Mutating a nanobody against a PAS domain-containing protein from Emcibacter

The target, a PAS domain-containing protein from Emcibacter: MFKSPVNLSDIESNVLKELFLYWCKIRGARSIPRRKDFRPIDVPHLLPYIAMVNVEQDTKKYQIRLVGTETAEVTGKSIIGQYLDDIPGMSKSVDRFDWVVKEKLPYLYHGRLSWSEKDFLEYDALGLPFSNDNFAVNIIMAGLVYSFPSETVCEETEASCLWERFGR

The starting nanobody, numbered sequentially along its chain: QVQLQESGGGLVQPGGSLRLSCAASGSIADFDDVGWYRQPPGKQREWVATIFDGVIINYADSVKGRFAISRDNAKNTVYLQMNDLKPEDTAVYYCNADKDFKQSWGQGTQVTVSS

Predicted starting complex, target first:
Amino acid sequence: MFKSPVNLSDIESNVLKELFLYWCKIRGARSIPRRKDFRPIDVPHLLPYIAMVNVEQDTKKYQIRLVGTETAEVTGKSIIGQYLDDIPGMSKSVDRFDWVVKEKLPYLYHGRLSWSEKDFLEYDALGLPFSNDNFAVNIIMAGLVYSFPSETVCEETEASCLWERFGR
Amino acid sequence: QVQLQESGGGLVQPGGSLRLSCAASGSIADFDDVGWYRQPPGKQREWVATIFDGVIINYADSVKGRFAISRDNAKNTVYLQMNDLKPEDTAVYYCNADKDFKQSWGQGTQVTVSS
């Protein structure tokens, strides 16, 4: 399930609530914050749950620059330096990042891991744009938390979940 | 543009050690991240280690526990200490830095691990 605009009441994870509030704080009066407004020393307890992705302006490709330790548990291996387009199973994340680059807005996503594993995990993803010039999105910070599925696990395809937008 | 120059590569036996250096023409304290990549023969370039914002260090799983990245801001130099080298560590090693979403790359230094 994809949601934008992001409201605090829609975020179930305390970690992601704090990350969203931090993002709102550091942007101040700007529509989106700059890369230099992010200071890891101010939020060391959030770093395990994030990834930082550079947006190449010429190619529109997404290169992973930072992956926190809890986020790495989802990938199952190190992906720093790789492009999302080159990682199997990331096409839906690329679609969401394309949306962030176009709309310059945060999003919240809840769903199942789309990987071809026999076990399921549910996860919440918070996508947060950054821009040095308040014009082009240069970085996307992803906040990720995982939980074991409830008995009411979503049985829809990831494609149908992706295309359901709340469009505020 | 900051220029990066690697040194310290060479031929080493399995189990051996090498220390790579990357000298920068400007201040490395100003970079968003600095790190090392490698390109094994016939393969795509792959990530090895990064210092993000000078404080967060990550390693690729294949080198974790054997390699150590560090930096010396006064010397504008990034280091990669490589211990317990294996034949699969054979590659051209590249220094990489990112400042304001612009990457700088060195020319590479060859590391060959062979008996």

All structures and binding changes here were predicted by computer, not measured.

The first round made F52M in CDR2, and predicted binding was greatly impaired. The binder's F52 had rested against the target's R35, M52 and L66, whereas the variant could not be placed reliably. A flexible methionine probably could not replace the broad, rigid ring.

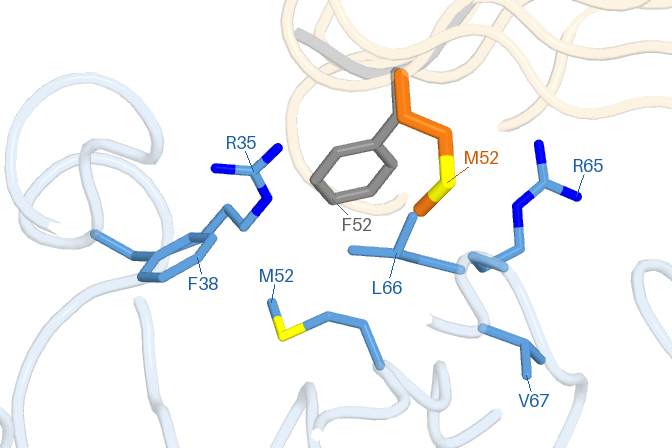
F52M overlaid on the parent's pose near target R35, M52 and L66, with the old side chain gray, the new one orange and target residues blue. Here and below, any dashes link polar atoms that lie close in one sampled model; the text counts only contacts that most of the models share.

Round two, N96D in CDR3, sharply reduced predicted binding. The asparagine had hydrogen-bonded to target R65, and no convincing complex emerged with aspartate. An acid might seem to suit arginine, but the binder's D33 and D98 already paired with it, so more negative charge may have been unwelcome.

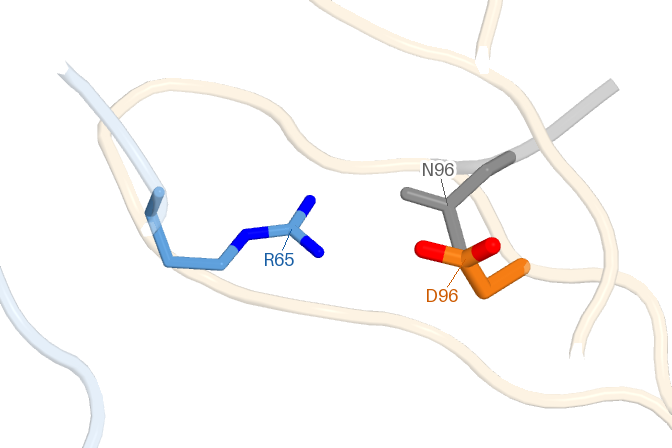
N96D beside target R65.

In round three, A29S+F52I performed far worse than the parent in the model. The binder's A29, in CDR1, had no consistent contact, and the variant had no dependable pose. Losing the ring at 52 was again the likelier cause, though the mutations were not separated.

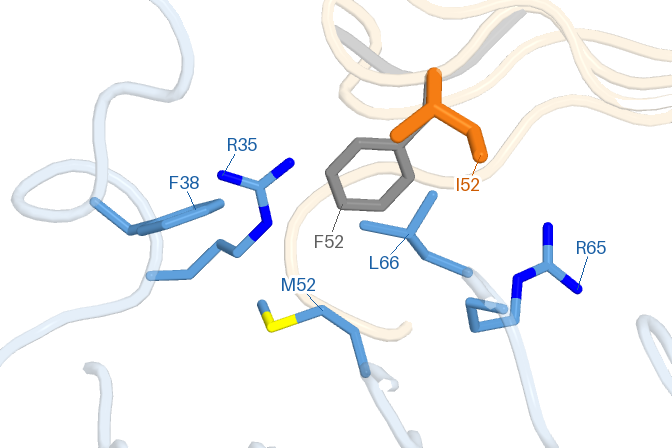
F52I overlaid on the parent's pose near target R35, M52 and L66.

Round four, Y59T+Q103W, was predicted to make the binder far inferior. Y59 in CDR2 had only grazed target S78, while Q103 in CDR3 had hydrogen-bonded to target Q63 and R65. The variant's placement was uncertain. Tryptophan plausibly fitted that polar site poorly, but either mutation could have contributed.

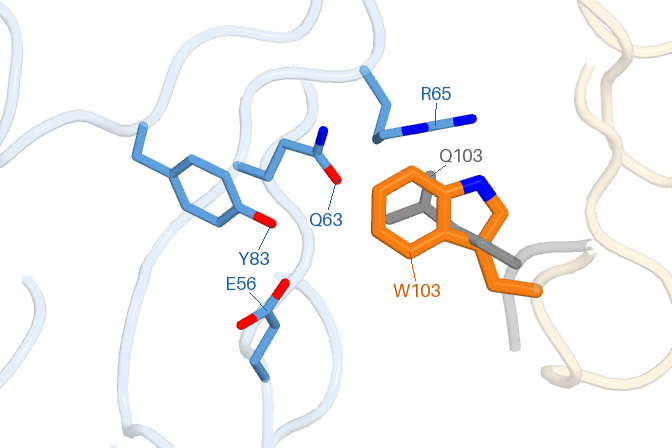
Q103W overlaid on the parent's pose near target Q63 and R65.

With V55I+Y59L in round five, computed binding rose. In CDR2, the larger I55 brushed target I41 as well as P40, and L59 brushed target K77 where tyrosine had brushed S78. The binder's D98 lost its salt bridge to target R65. These light contacts did not clearly explain the gain, and the pair went forward together as the new parent.

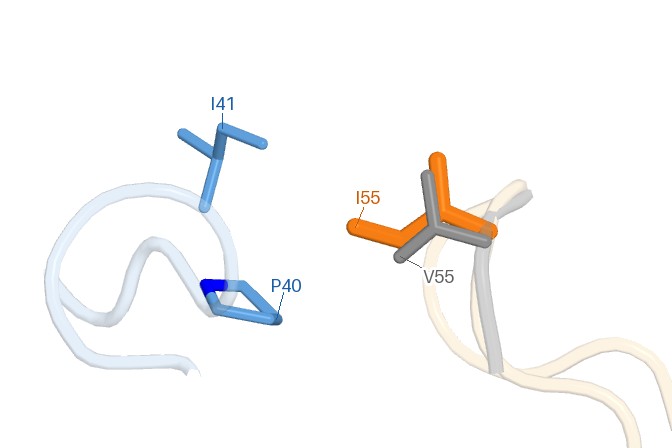
V55I beside target P40 and I41.

Given D53N in round six, the binder was expected to bind about as before. This CDR2 residue exchanged a salt bridge with target R35 for a hydrogen bond and stayed against target P40. A polar partner apparently sufficed without the charge. The parent kept D53.

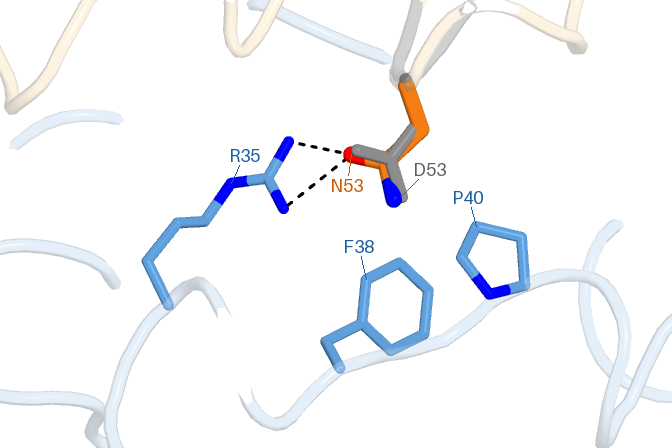
D53N beside target R35, F38 and P40.

Round seven's F52W+D98E variant was severely impaired in predicted binding. Tryptophan reached target F38 but left R65. In CDR3, E98 kept the hydrogen bond to target N54 and formed a salt bridge with R65, while the binder's Q103 lost its hydrogen bond to that arginine. Either enlarged side chain may have crowded the site, and the pair was dropped.

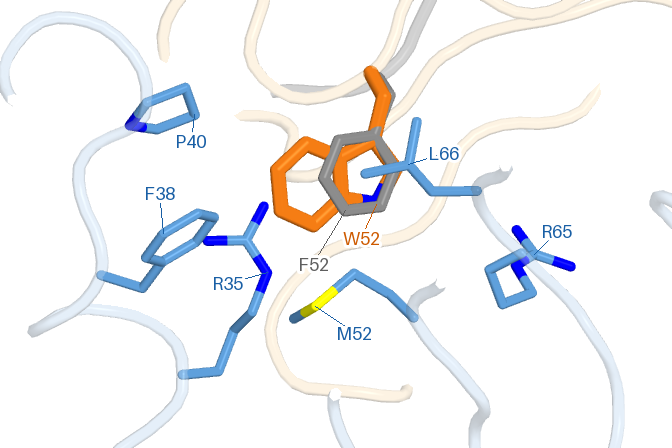
F52W among target R35, F38, M52 and L66.

Round eight, F101G in CDR3, improved predicted binding. The phenylalanine had lain against target R35, N132, N138 and I139; glycine instead made a backbone hydrogen bond to target N54. The binder shifted, so that D32 gained a backbone hydrogen bond to target R35, T50 met L66 and F52 met F38, while I56 lost its hydrophobic contacts. The bulky ring had perhaps obstructed a better seating. This variant became the parent.

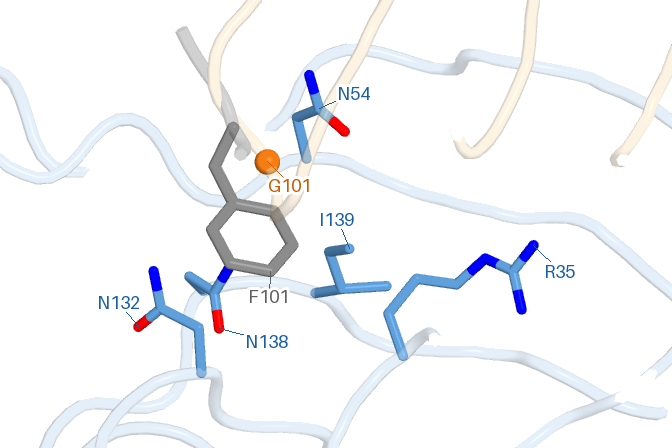
F101G with target R35, N54, N132, N138 and I139.

In round nine, D33E in CDR1 performed worse than the parent in the model. The salt bridge to target R65 survived, but the pose moved and the newly gained contacts of binder D32, T50 and F52 disappeared. The extra methylene probably held the same charge pair at a less suitable distance.

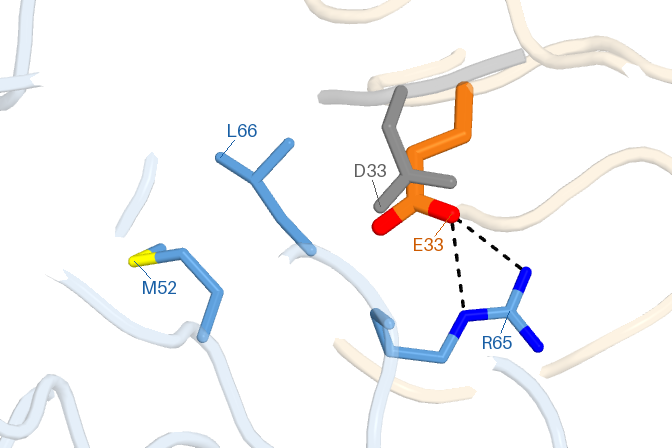
D33E near target M52, R65 and L66.

Round ten, D32G+I57M, was predicted to leave the binder far inferior. In CDR1, G32 retained the backbone hydrogen bond to target R35 but gave up the side-chain contact and salt bridge. In CDR2, M57 lost the isoleucine's contact with target L47, and neighbouring N58 let go of target K77. Losses at either site could have been responsible.

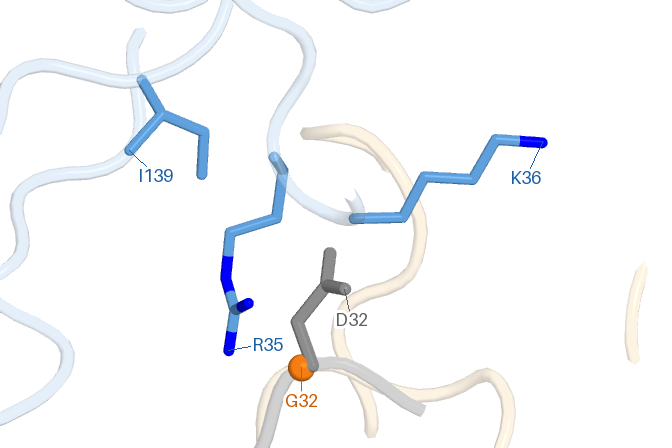
D32G near target R35, K36 and I139.

With F31L in round eleven, computed binding rose. This CDR1 phenylalanine had made no lasting contact, and leucine only skimmed target R35 and K36. That explained little, although a smaller residue may have helped the loop settle. The mutation was carried forward.

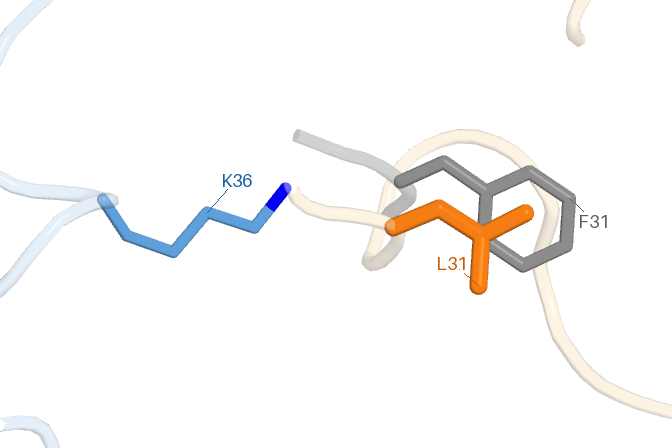
F31L near target K36.

Given L59N+D98Q in round twelve, the binder was expected to bind less well. Position 59 lost a backbone hydrogen bond to target K77. Q98 still lay against target N54 and R65 but no longer hydrogen-bonded to N54. The binder's D32 and D33 also lost contact with target I139 and M52, respectively, suggesting a disturbance that spread to CDR1. The parent stayed.

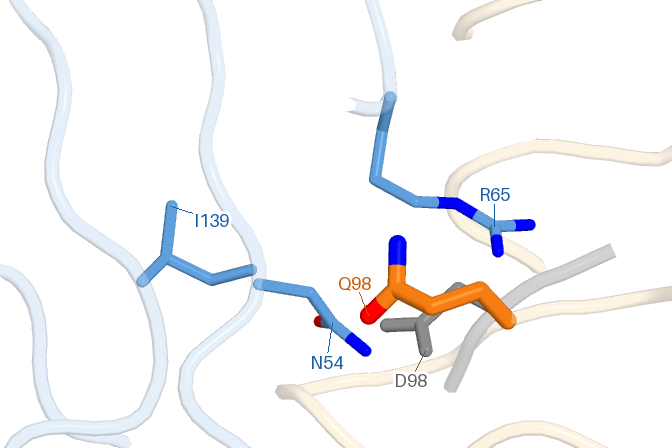
D98Q near target N54, R65 and I139.

Round thirteen's I57Y+D98L variant was impaired in predicted binding. Tyrosine lost the isoleucine's contacts with target L47 and L66, while L98 touched target N54 and R65 without a hydrogen bond. Like methionine earlier, tyrosine seemed unable to occupy the hydrophobic spot, though neither was tested alone.

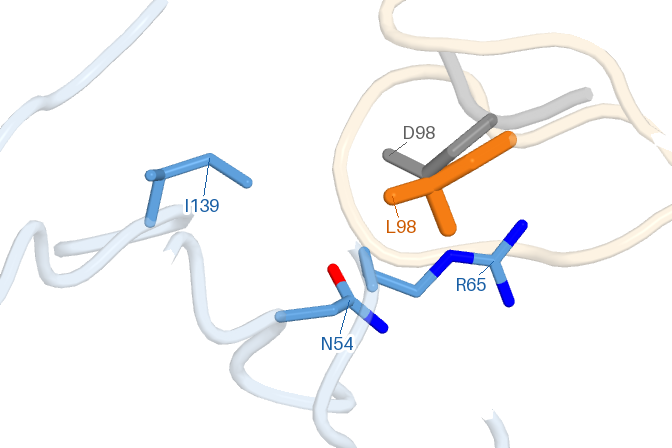
D98L near target N54, R65 and I139.

Round fourteen, L59Y, did essentially nothing to predicted binding. Restoring the original tyrosine removed the backbone hydrogen bond to target K77 and shifted the pose, while binder D32 traded its backbone hydrogen bond to target R35 for a salt bridge. Leucine thus seemed dispensable in this background, but the parent retained it.

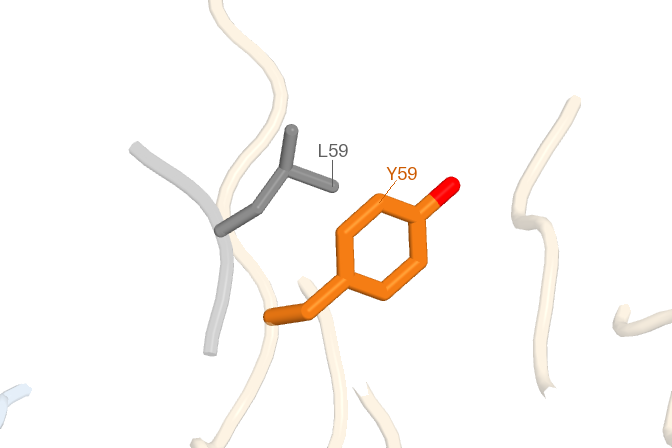
L59Y, with no target residue close enough to be drawn.

In round fifteen, D98G performed better than the parent in the model and was kept. Aspartate had hydrogen-bonded to target N54 and pressed against N54 and R65; glycine scarcely touched either. Losing that bond therefore need not explain the earlier setbacks with glutamine and leucine. More room or flexibility may have helped, which would also fit the glutamate result, although those variants all carried a second mutation.

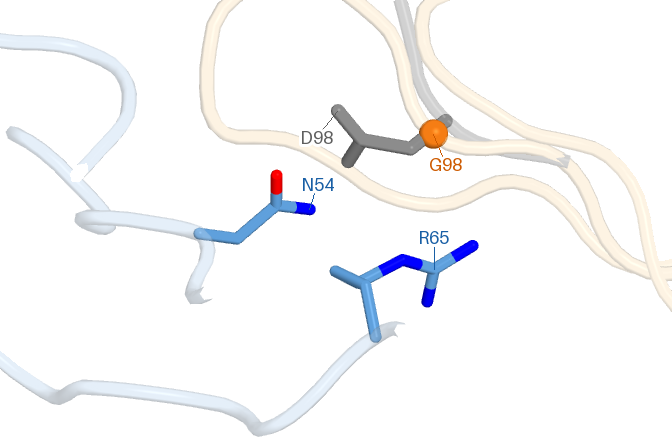
D98G beside target N54 and R65.

The best design, F31L+V55I+Y59L+D98G+F101G, had a confidently modelled interface and was predicted to bind far better than the start: QVQLQESGGGLVQPGGSLRLSCAASGSIADLDDVGWYRQPPGKQREWVATIFDGIIINLADSVKGRFAISRDNAKNTVYLQMNDLKPEDTAVYYCNAGKDGKQSWGQGTQVTVSS

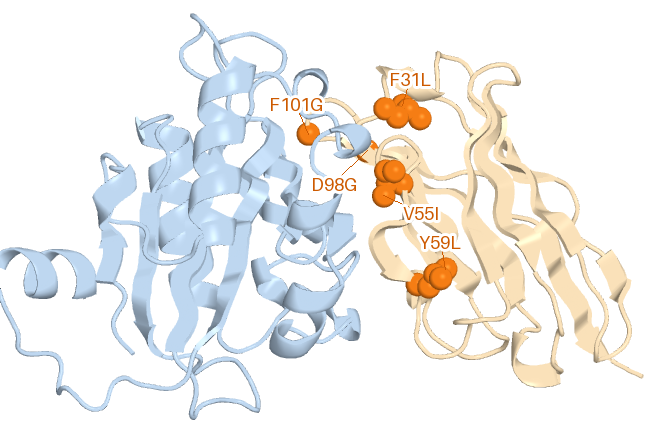
The final complex, with the target pale blue, the binder pale orange and side chains that differ from the start as orange spheres.

The predictions favored phenylalanine at binder position 52, set among target R35, F38, P40, L47, M52, L66 and M141, with isoleucines at 55 and 57 covering the adjoining hydrophobic surface. Target R65 was best met by the short acid D33 and the neutral amides N96 and Q103. Target R35 suited the binder's D32 and either aspartate or asparagine at 53, while binder N58, the backbone of 59 and framework D61 engaged target K77.

The predictions also favored less bulk, with leucine at 31 and glycine at 98 and 101, even where that sacrificed contacts. They argued against replacing the ring at 52, lengthening the acid at 33 or adding a charge at 96. Less certainly, because the evidence came from paired mutations, they discouraged removing the side chain at 32, replacing I57 or Q103, and putting larger residues at 98.